# A nanobody against the loops of ClpB

One arginine stood out at this site, set on a loop directly after an isoleucine and two leucines, so that a positive charge adjoined a hydrophobic stretch. It belonged to the target, a segment of the ATP-dependent chaperone ClpB from Thermaceae.

Target sequence: MEHLDSPLYYLGRYEEPILLRNLEGSPALIYTDSQGAQHLQRLTPELADLQTFQAVQWREKEELLKALLLRGIEVYALDFAPGQRLRLHAVRAALAYVQSHKTQNACL

Starting nanobody: QVQLVESGGALVQPGGSLRLSCAASGFTVRNYSIRWYRQAPGKEREWVAGIEGDGSKKSYEDSVKGRFTISRDDARNTVYLQMNSLKPEDTAVYYCAKFEIDDDLFLIDYWGQGTQVTVSS

A model of the two together, with the target as the first chain:
């Protein structure tokens, strides 16, 4: 879960990430580096009009993960590149991690 | 039903040439970007080349620039990969792929079955 200690990036519209339909669970595509998201966009001209968004603060990460759950999305793929092995994470486990760290920071 | 079928893979000697074909059905290739990927044994699949739907832009992975040429025949609904000056490191299964994104932000990927290219003395 250490990737959650750093900013998250995603391609999308209206602060909603793109999803990968061809897999069970339709994982949201999340990146640890904005360059990875932009690289996918450069290789995939169909994505040219999408924007790169970020979730930096614990609150923003929590909002992203809760929004995924509201859409029925239970997994995200970390640093997806077409044709490569997926790095899947459970949205509920990530949300629990973010919430525990947000609570610790509030006590400071 | 969207389908991509690769053909033309063969055993060739180093320095040789091959032309791969990607025959598409269920959509018109001129309206979509088509990409070639390859996967060597024990390695992850890697991007090789792409052609945009209007044919105006072609792009290549650095190791194949100047040796490989992507092209399209709209009348045959087919994309080609001309491979020249082949090297042993070009040995792989070659796949063509198409991507699309719908209004709900689902990325949909379509792949062919692949065609084997072997470059060996």
């Amino acid at each position: 879960m250490e990737h959650l200690d750093s900013p998250l990036y995603y391609l999308g519209r209206y602060e909603e990430p793109i999803l990968l339909r061809n897999l069970e669970g339709s994982p949201a595509l999340i990146y640890t580096d904005s360059q990875g998201a932009q690289h996918l966009q450069r290789l995939t001209p169909e994505l040219a009009d999408l924007q790169t968004f970020q979730a930096v603060q614990w609150r923003e990460k929590e909002e992203l993960l809760k929004a995924l759950l509201l859409r029925g999305i239970e997994v995200y793929a970390l640093d997806f590149a077409p044709g490569q092995r997926l790095r899947l994470h459970a949205v509920r486990a990530a949300l629990a991690y973010v919430q525990s760290h947000k609570t610790q920071n509030a006590c400071l | 039903q969207v389908q991509l079928v690769e053909s033309g893979g063969a055993l060739v000697q180093p320095g040789g040439s091959l032309r791969l074909s990607c025959a598409a059905s269920g959509f018109t290739v001129r309206n979509y970007s088509i990409r070639w990927y390859r996967q060597a044994p024990g390695k992850e699949r890697e991007w090789v080349a792409g052609i945009e739907g209007d044919g105006s832009k072609k792009s290549y992975e650095d190791s194949v620039k100047g040796r490989f040429t992507i092209s399209r025949d709209d009348a045959r609904n087919t994309v080609y990969l001309q491979m020249n000056s082949l090297k042993p490191e070009d040995t792989a299964v070659y796949y063509c792929a198409k991507f699309e994104i719908d209004d709900d932000l689902f990325l949909i990927d379509y792949w062919g079955q692949g065609t084997q290219v072997t470059v060996s003395s």

All structures and outcomes here were computed, and none was confirmed by experiment. Residues are numbered sequentially along each chain, not by an antibody scheme. Each variant was built on the current lead and compared with it, beginning with a 121-residue nanobody that could not be placed reliably on the target.

## The binder's CDR3 and neighboring loops

With L105G and D109F applied to the binder's CDR3, predicted binding went down. One mutation removed a hydrophobic side chain and freed the backbone, while the other traded a carboxylate for an aromatic ring. Neither design had a dependable position on ClpB, so contacts could not explain the loss.

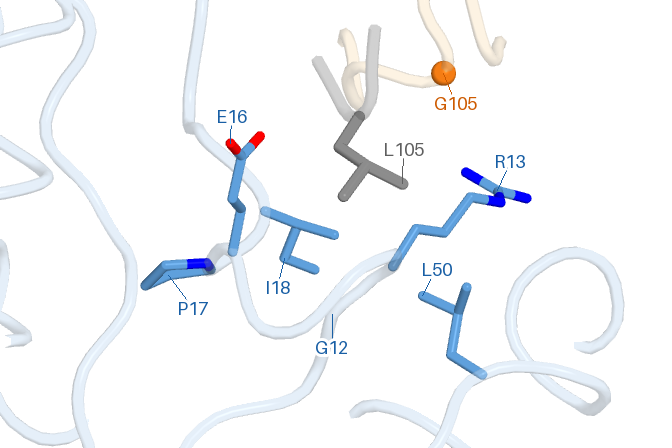
Binder mutation L105G, with the old side chain in gray, the new residue in orange and target residues including R13, E16 and I18 in blue. These views use one predicted model apiece and draw its polar contacts as dashes; only those that persist from model to model count as bonds in the text.

When R35Y in CDR1 and L107I in CDR3 were engineered in, the nanobody was predicted to be a looser partner. It had lost a positive charge and gained a β-branched residue, but its placement remained uncertain, and the two effects could not be separated.

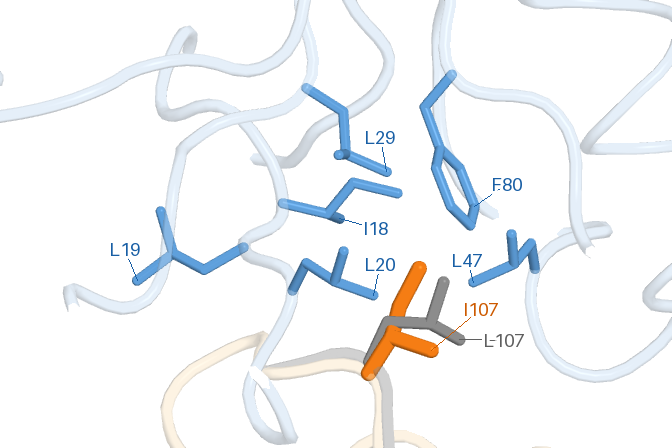
Binder mutation L107I, shown with target residues I18, L19, L20 and F80.

Swapping in L107I alone also gave a weaker predicted binder than the start. Isoleucine matches leucine in size but branches closer to the backbone, so shape or backbone preference may have mattered. There was again no trustworthy complex in which to check that.

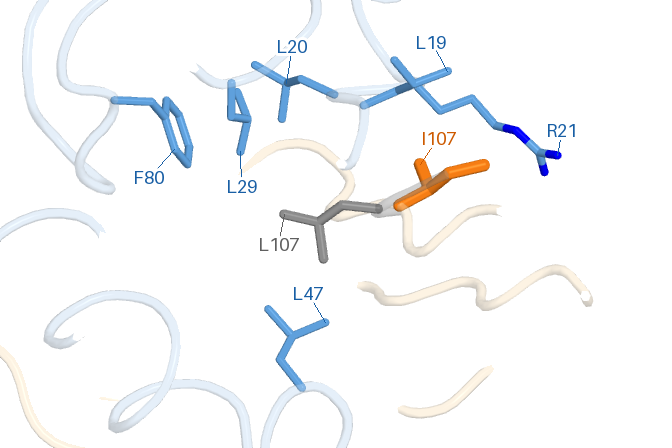
Binder mutation L107I, shown with target residues L19, L20, R21 and F80.

For the variant carrying I101V and L105Y, computed affinity declined. These mutations shortened one CDR3 side chain and gave another a bulky phenol ring. With the binding geometry unresolved, neither could be singled out.

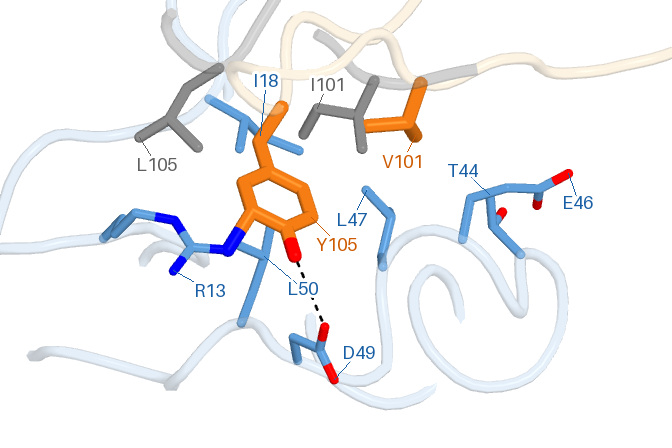
Binder mutations L105Y and I101V, with target residues R13, I18, L47 and L50.

With L105I and I108L applied, modelled binding fell. Both CDR3 mutations kept the hydrophobic character and merely moved a branch point, and no reliable interface emerged to explain the result. The starting sequence remained the current lead.

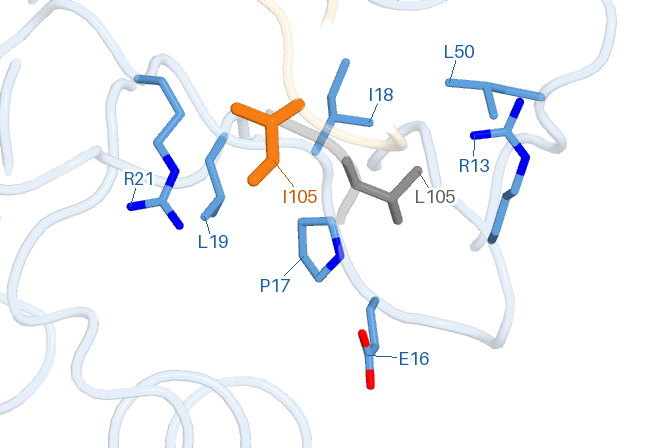
Binder mutation L105I, with target residues R13, E16, I18 and L19.

## Around the target's P45 and L20

Once E52R in CDR2 and I101L in CDR3 were engineered in, the target gained a far tighter predicted partner, now with a well-defined position. Binder R52 lay against target P45, while binder L101 settled among target I18, L47 and L50.

Leucine plausibly suited that aliphatic cluster, and arginine's long methylene stem can rest against a proline ring. The charge reversal might also have helped near target E46, although R52 showed no salt bridge. The credit could not be divided, and both mutations entered the current lead.

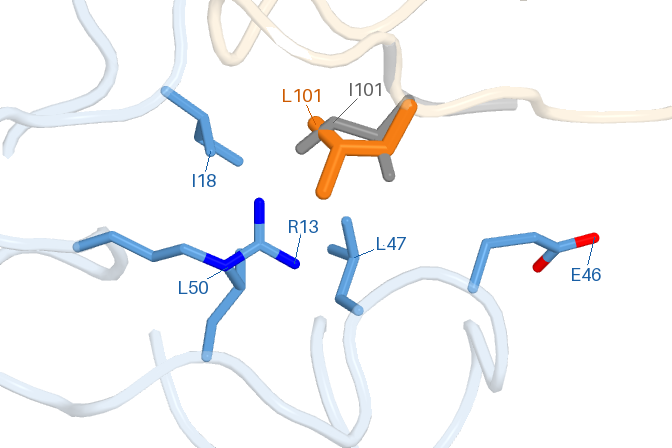
Binder mutation I101L, with target residues I18, E46, L47 and L50.

Swapping in R35Q and D109E produced a much stronger predicted binder. Binder R35 had formed a salt bridge with target E46 and a hydrogen bond to the backbone of target L43, a helical residue. Glutamine kept only the hydrogen bond.

In CDR3, D109 had hydrogen-bonded to target N22 through both backbone and side chain, whereas E109 leaned on target L20. Its extra methylene may have allowed nonpolar contact while leaving the charge solvated. This comparison did not separate the mutations, and both were carried forward.

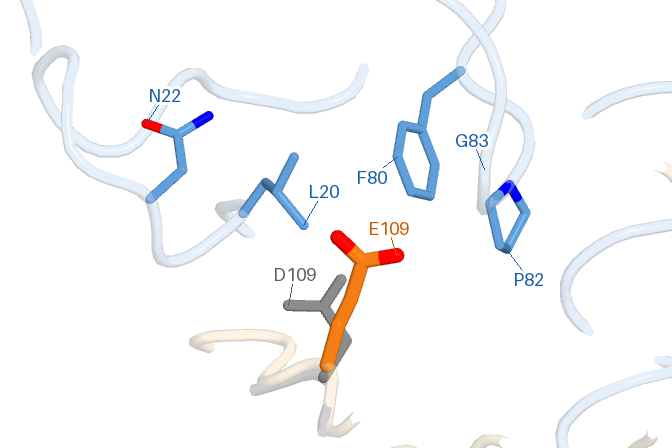
Binder mutation D109E, with target residues L20, N22, F80 and P82.

## CDR3 along the target's R13 to R21 loop

For the F106I variant, predicted affinity held about steady. Binder F106 had touched target L19, R21 and S26. Isoleucine retained L19 and R21 but lost S26, and neighboring binder L105 lost its contact with target E16. A smaller hydrophobic residue apparently did most of the ring's work, but offered no advantage, so the current lead kept F106.

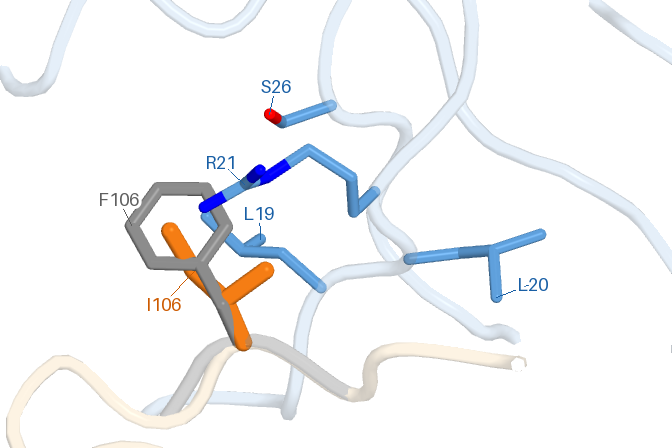
Binder mutation F106I, with target residues L19, L20, R21 and S26.

When L105G and E109I were applied, computed binding went down. Binder L105 had rested against target R13, E16 and I18, and glycine gave up those contacts while preserving the main-chain hydrogen bond to target L19. At binder position 109, isoleucine left target L20 for F80 and P82. That new hydrophobic contact looked reasonable, yet evidently did not make up for what the pair cost.

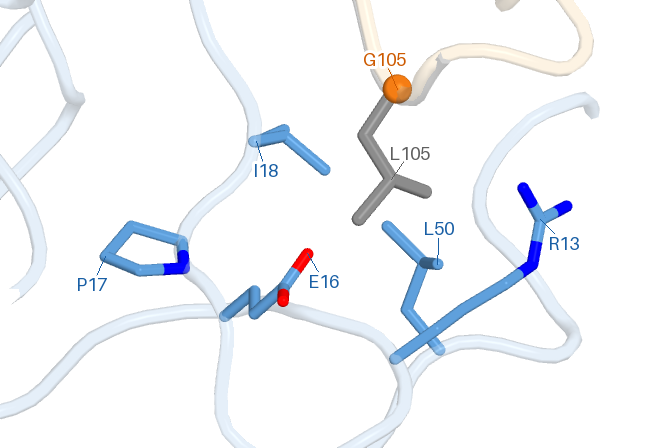
Binder mutation L105G, with target residues R13, E16, P17 and I18.

With D54G and L105G engineered in, the nanobody was an essentially unchanged partner in the prediction. Binder position 54, in CDR2, made no persistent target contact as either residue. G105 again lost the side-chain packing and kept the backbone bond to target L19.

Unless D54G masked a loss, the leucine side chain was dispensable here, which cast suspicion on E109I in the preceding variant. The current lead stayed as it was.

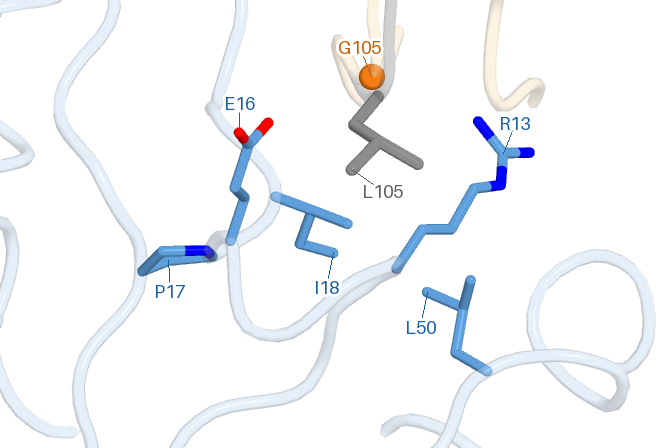
Binder mutation L105G, with target residues R13, E16, I18 and L50.

Swapping in F106S and E109R left a far weaker predicted binder that could no longer be positioned with confidence. Binder F106 had covered target L19, R21 and S26, and binder E109 had met target L20. Serine offered little nonpolar surface, and arginine reversed a charge near the loop bearing target R21. Either could have done the damage, and neither was kept.

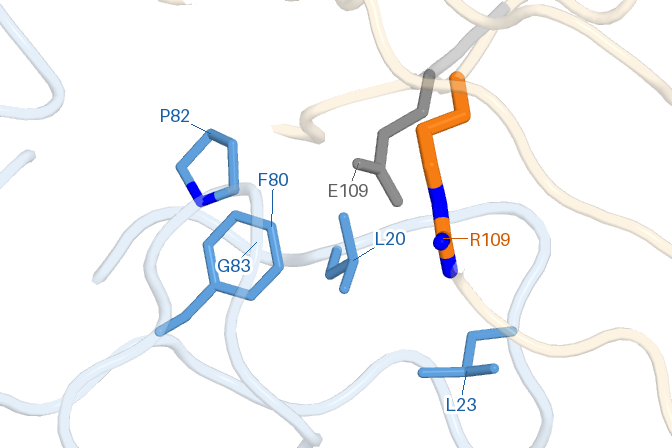
Binder mutation E109R, with target residues L20, L23, F80 and P82.

## CDR1 and the flanks of CDR3

For the Q35R variant, predicted affinity improved. Restoring the binder's original arginine exchanged the hydrogen bond to target L43 for a salt bridge with target E46, while binder S33 lost a backbone hydrogen bond to that same glutamate. The charge pair seemed to be worth more than the neutral bonds.

This became the current lead. It differed from the earlier E52R and I101L design only by D109E, which identified that mutation as the source of the gain it had shared with R35Q.

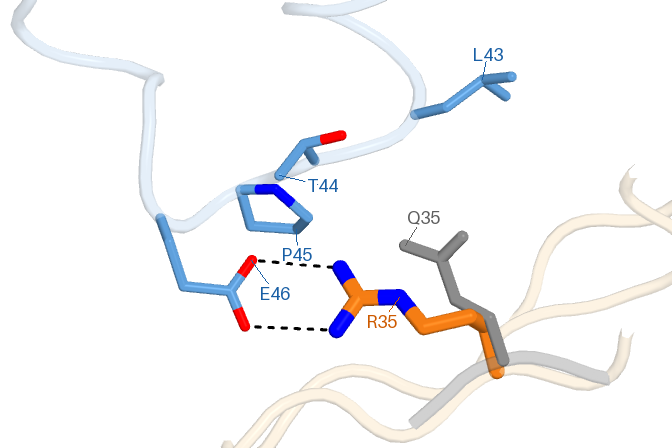
Binder mutation Q35R, with target residues L43, T44, P45 and E46.

With D104N and E109D applied, modelled binding dropped sharply. Binder D104 had lacked a lasting contact, whereas N104 made a backbone hydrogen bond to target R71. Binder D109 left target L20 and resumed bonding to N22, and binder R35 regained its bond to the target's L43 backbone.

Elsewhere, binder framework residue R45 lost its backbone hydrogen bond to target Q84, and binder L107 came away from target F80. The new hydrogen bonds apparently accompanied a poorer overall fit. The result agreed with a preference for glutamate at 109, though D104N may have contributed.

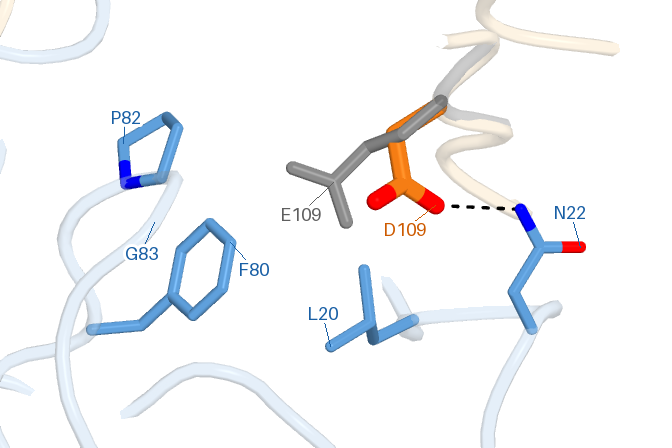
Binder mutation E109D, with target residues L20, N22, F80 and G83.

Engineering S33Q into CDR1 gave the target a looser predicted partner. Both serine and glutamine touched target P45, so the local contact explained little. However, binder R35 again picked up the target's L43 backbone while binder R45 let go of target Q84. The longer side chain may have nudged the nanobody away from that loop, and S33 was retained.

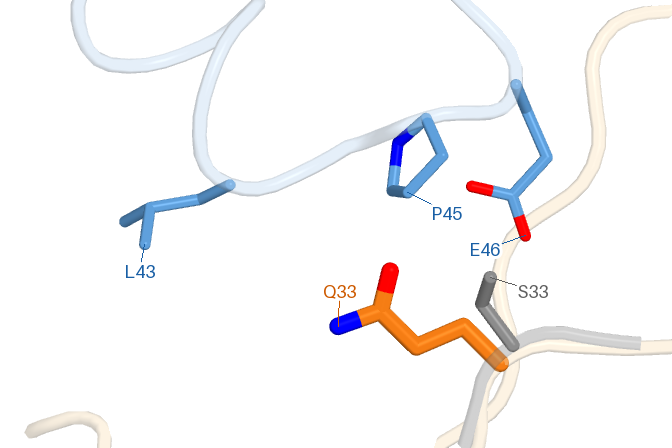
Binder mutation S33Q, with target residues L43, P45 and E46.

Swapping in E109P made the binder much weaker in the prediction. Proline still touched target L20, so that contact alone could not account for glutamate's advantage. Binder R35 gained a bond to the target's L43 backbone and contact with T44, and binder D104 gained a backbone hydrogen bond to target R71.

As in the aspartate variant, though, binder R45 lost target Q84 and binder L107 lost target F80. Proline's constrained backbone may have reshaped CDR3 and shifted how the whole nanobody sat. The current lead kept E109.

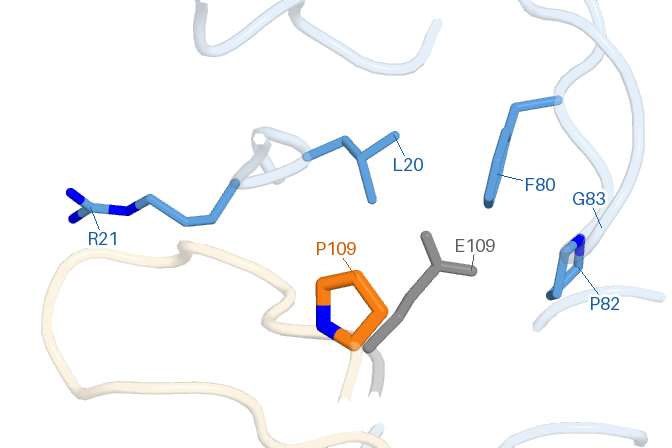
Binder mutation E109P, with target residues L20, R21, F80 and P82.

For the variant with L101A and D102G, computed affinity declined steeply, and the complex lost its well-defined arrangement. Binder L101 had nestled against target L47 and L50, and binder D102 had formed a salt bridge with target R21. Alanine was probably too short to reach the leucines, while glycine removed the charge and added flexibility. Their separate costs remained unknown, and both were discarded.

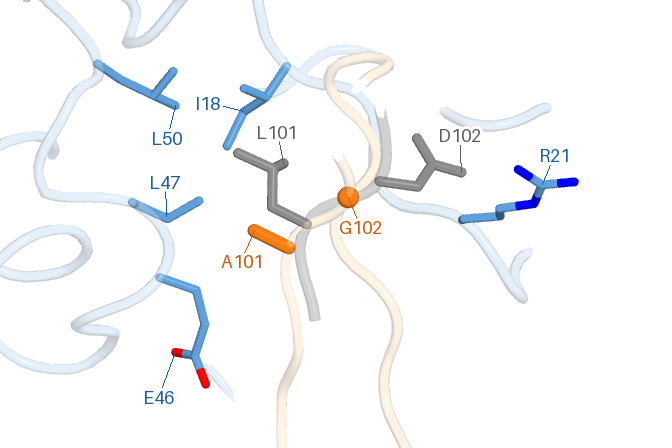
Binder mutations L101A and D102G, with target residues I18, R21, L47 and L50.

## The whole interface

The best design was the lead obtained with Q35R. It differed from the start by E52R, I101L and D109E, and was predicted to bind far better, through a confidently modelled interface.

Final nanobody: QVQLVESGGALVQPGGSLRLSCAASGFTVRNYSIRWYRQAPGKEREWVAGIRGDGSKKSYEDSVKGRFTISRDDARNTVYLQMNSLKPEDTAVYYCAKFELDDDLFLIEYWGQGTQVTVSS

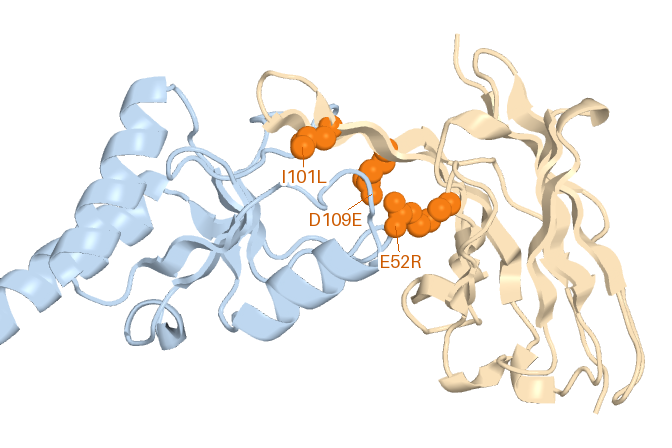
The final complex, with the target in pale blue, the binder in pale orange and side chains that differ from the start as orange spheres.

The predictions favored a CDR3 running along the target's I18 to R21 stretch, with binder L105 and L107 making backbone hydrogen bonds to target L19, and L107 also to R21. They favored leucine at binder 101 against target L47 and L50, together with an acidic residue at 102 facing R21, although neither was tested alone. Binder 106 accepted phenylalanine or isoleucine, the side chain at 105 appeared to matter less, and glutamate fared best of the residues tried at 109.

Outside CDR3, the favored binder offered R35 to target E46, with a small S33 and a long R52 beside target P45. Binder Y37, F99 and W111 gathered their rings around target P82, while binder E44 and R45 engaged the target's G83 to R85 stretch, though none of these positions was varied.

The predictions argued against proline or aspartate at binder 109, glutamine at 33 or 35 and, at least in the starting sequence, isoleucine at 107. They also disfavored trimming 101 and 102 together, or combining serine at 106 with arginine at 109. Designs that kept hold of target F80 and Q84 were preferred to those that gained hydrogen bonds elsewhere while loosening that grip.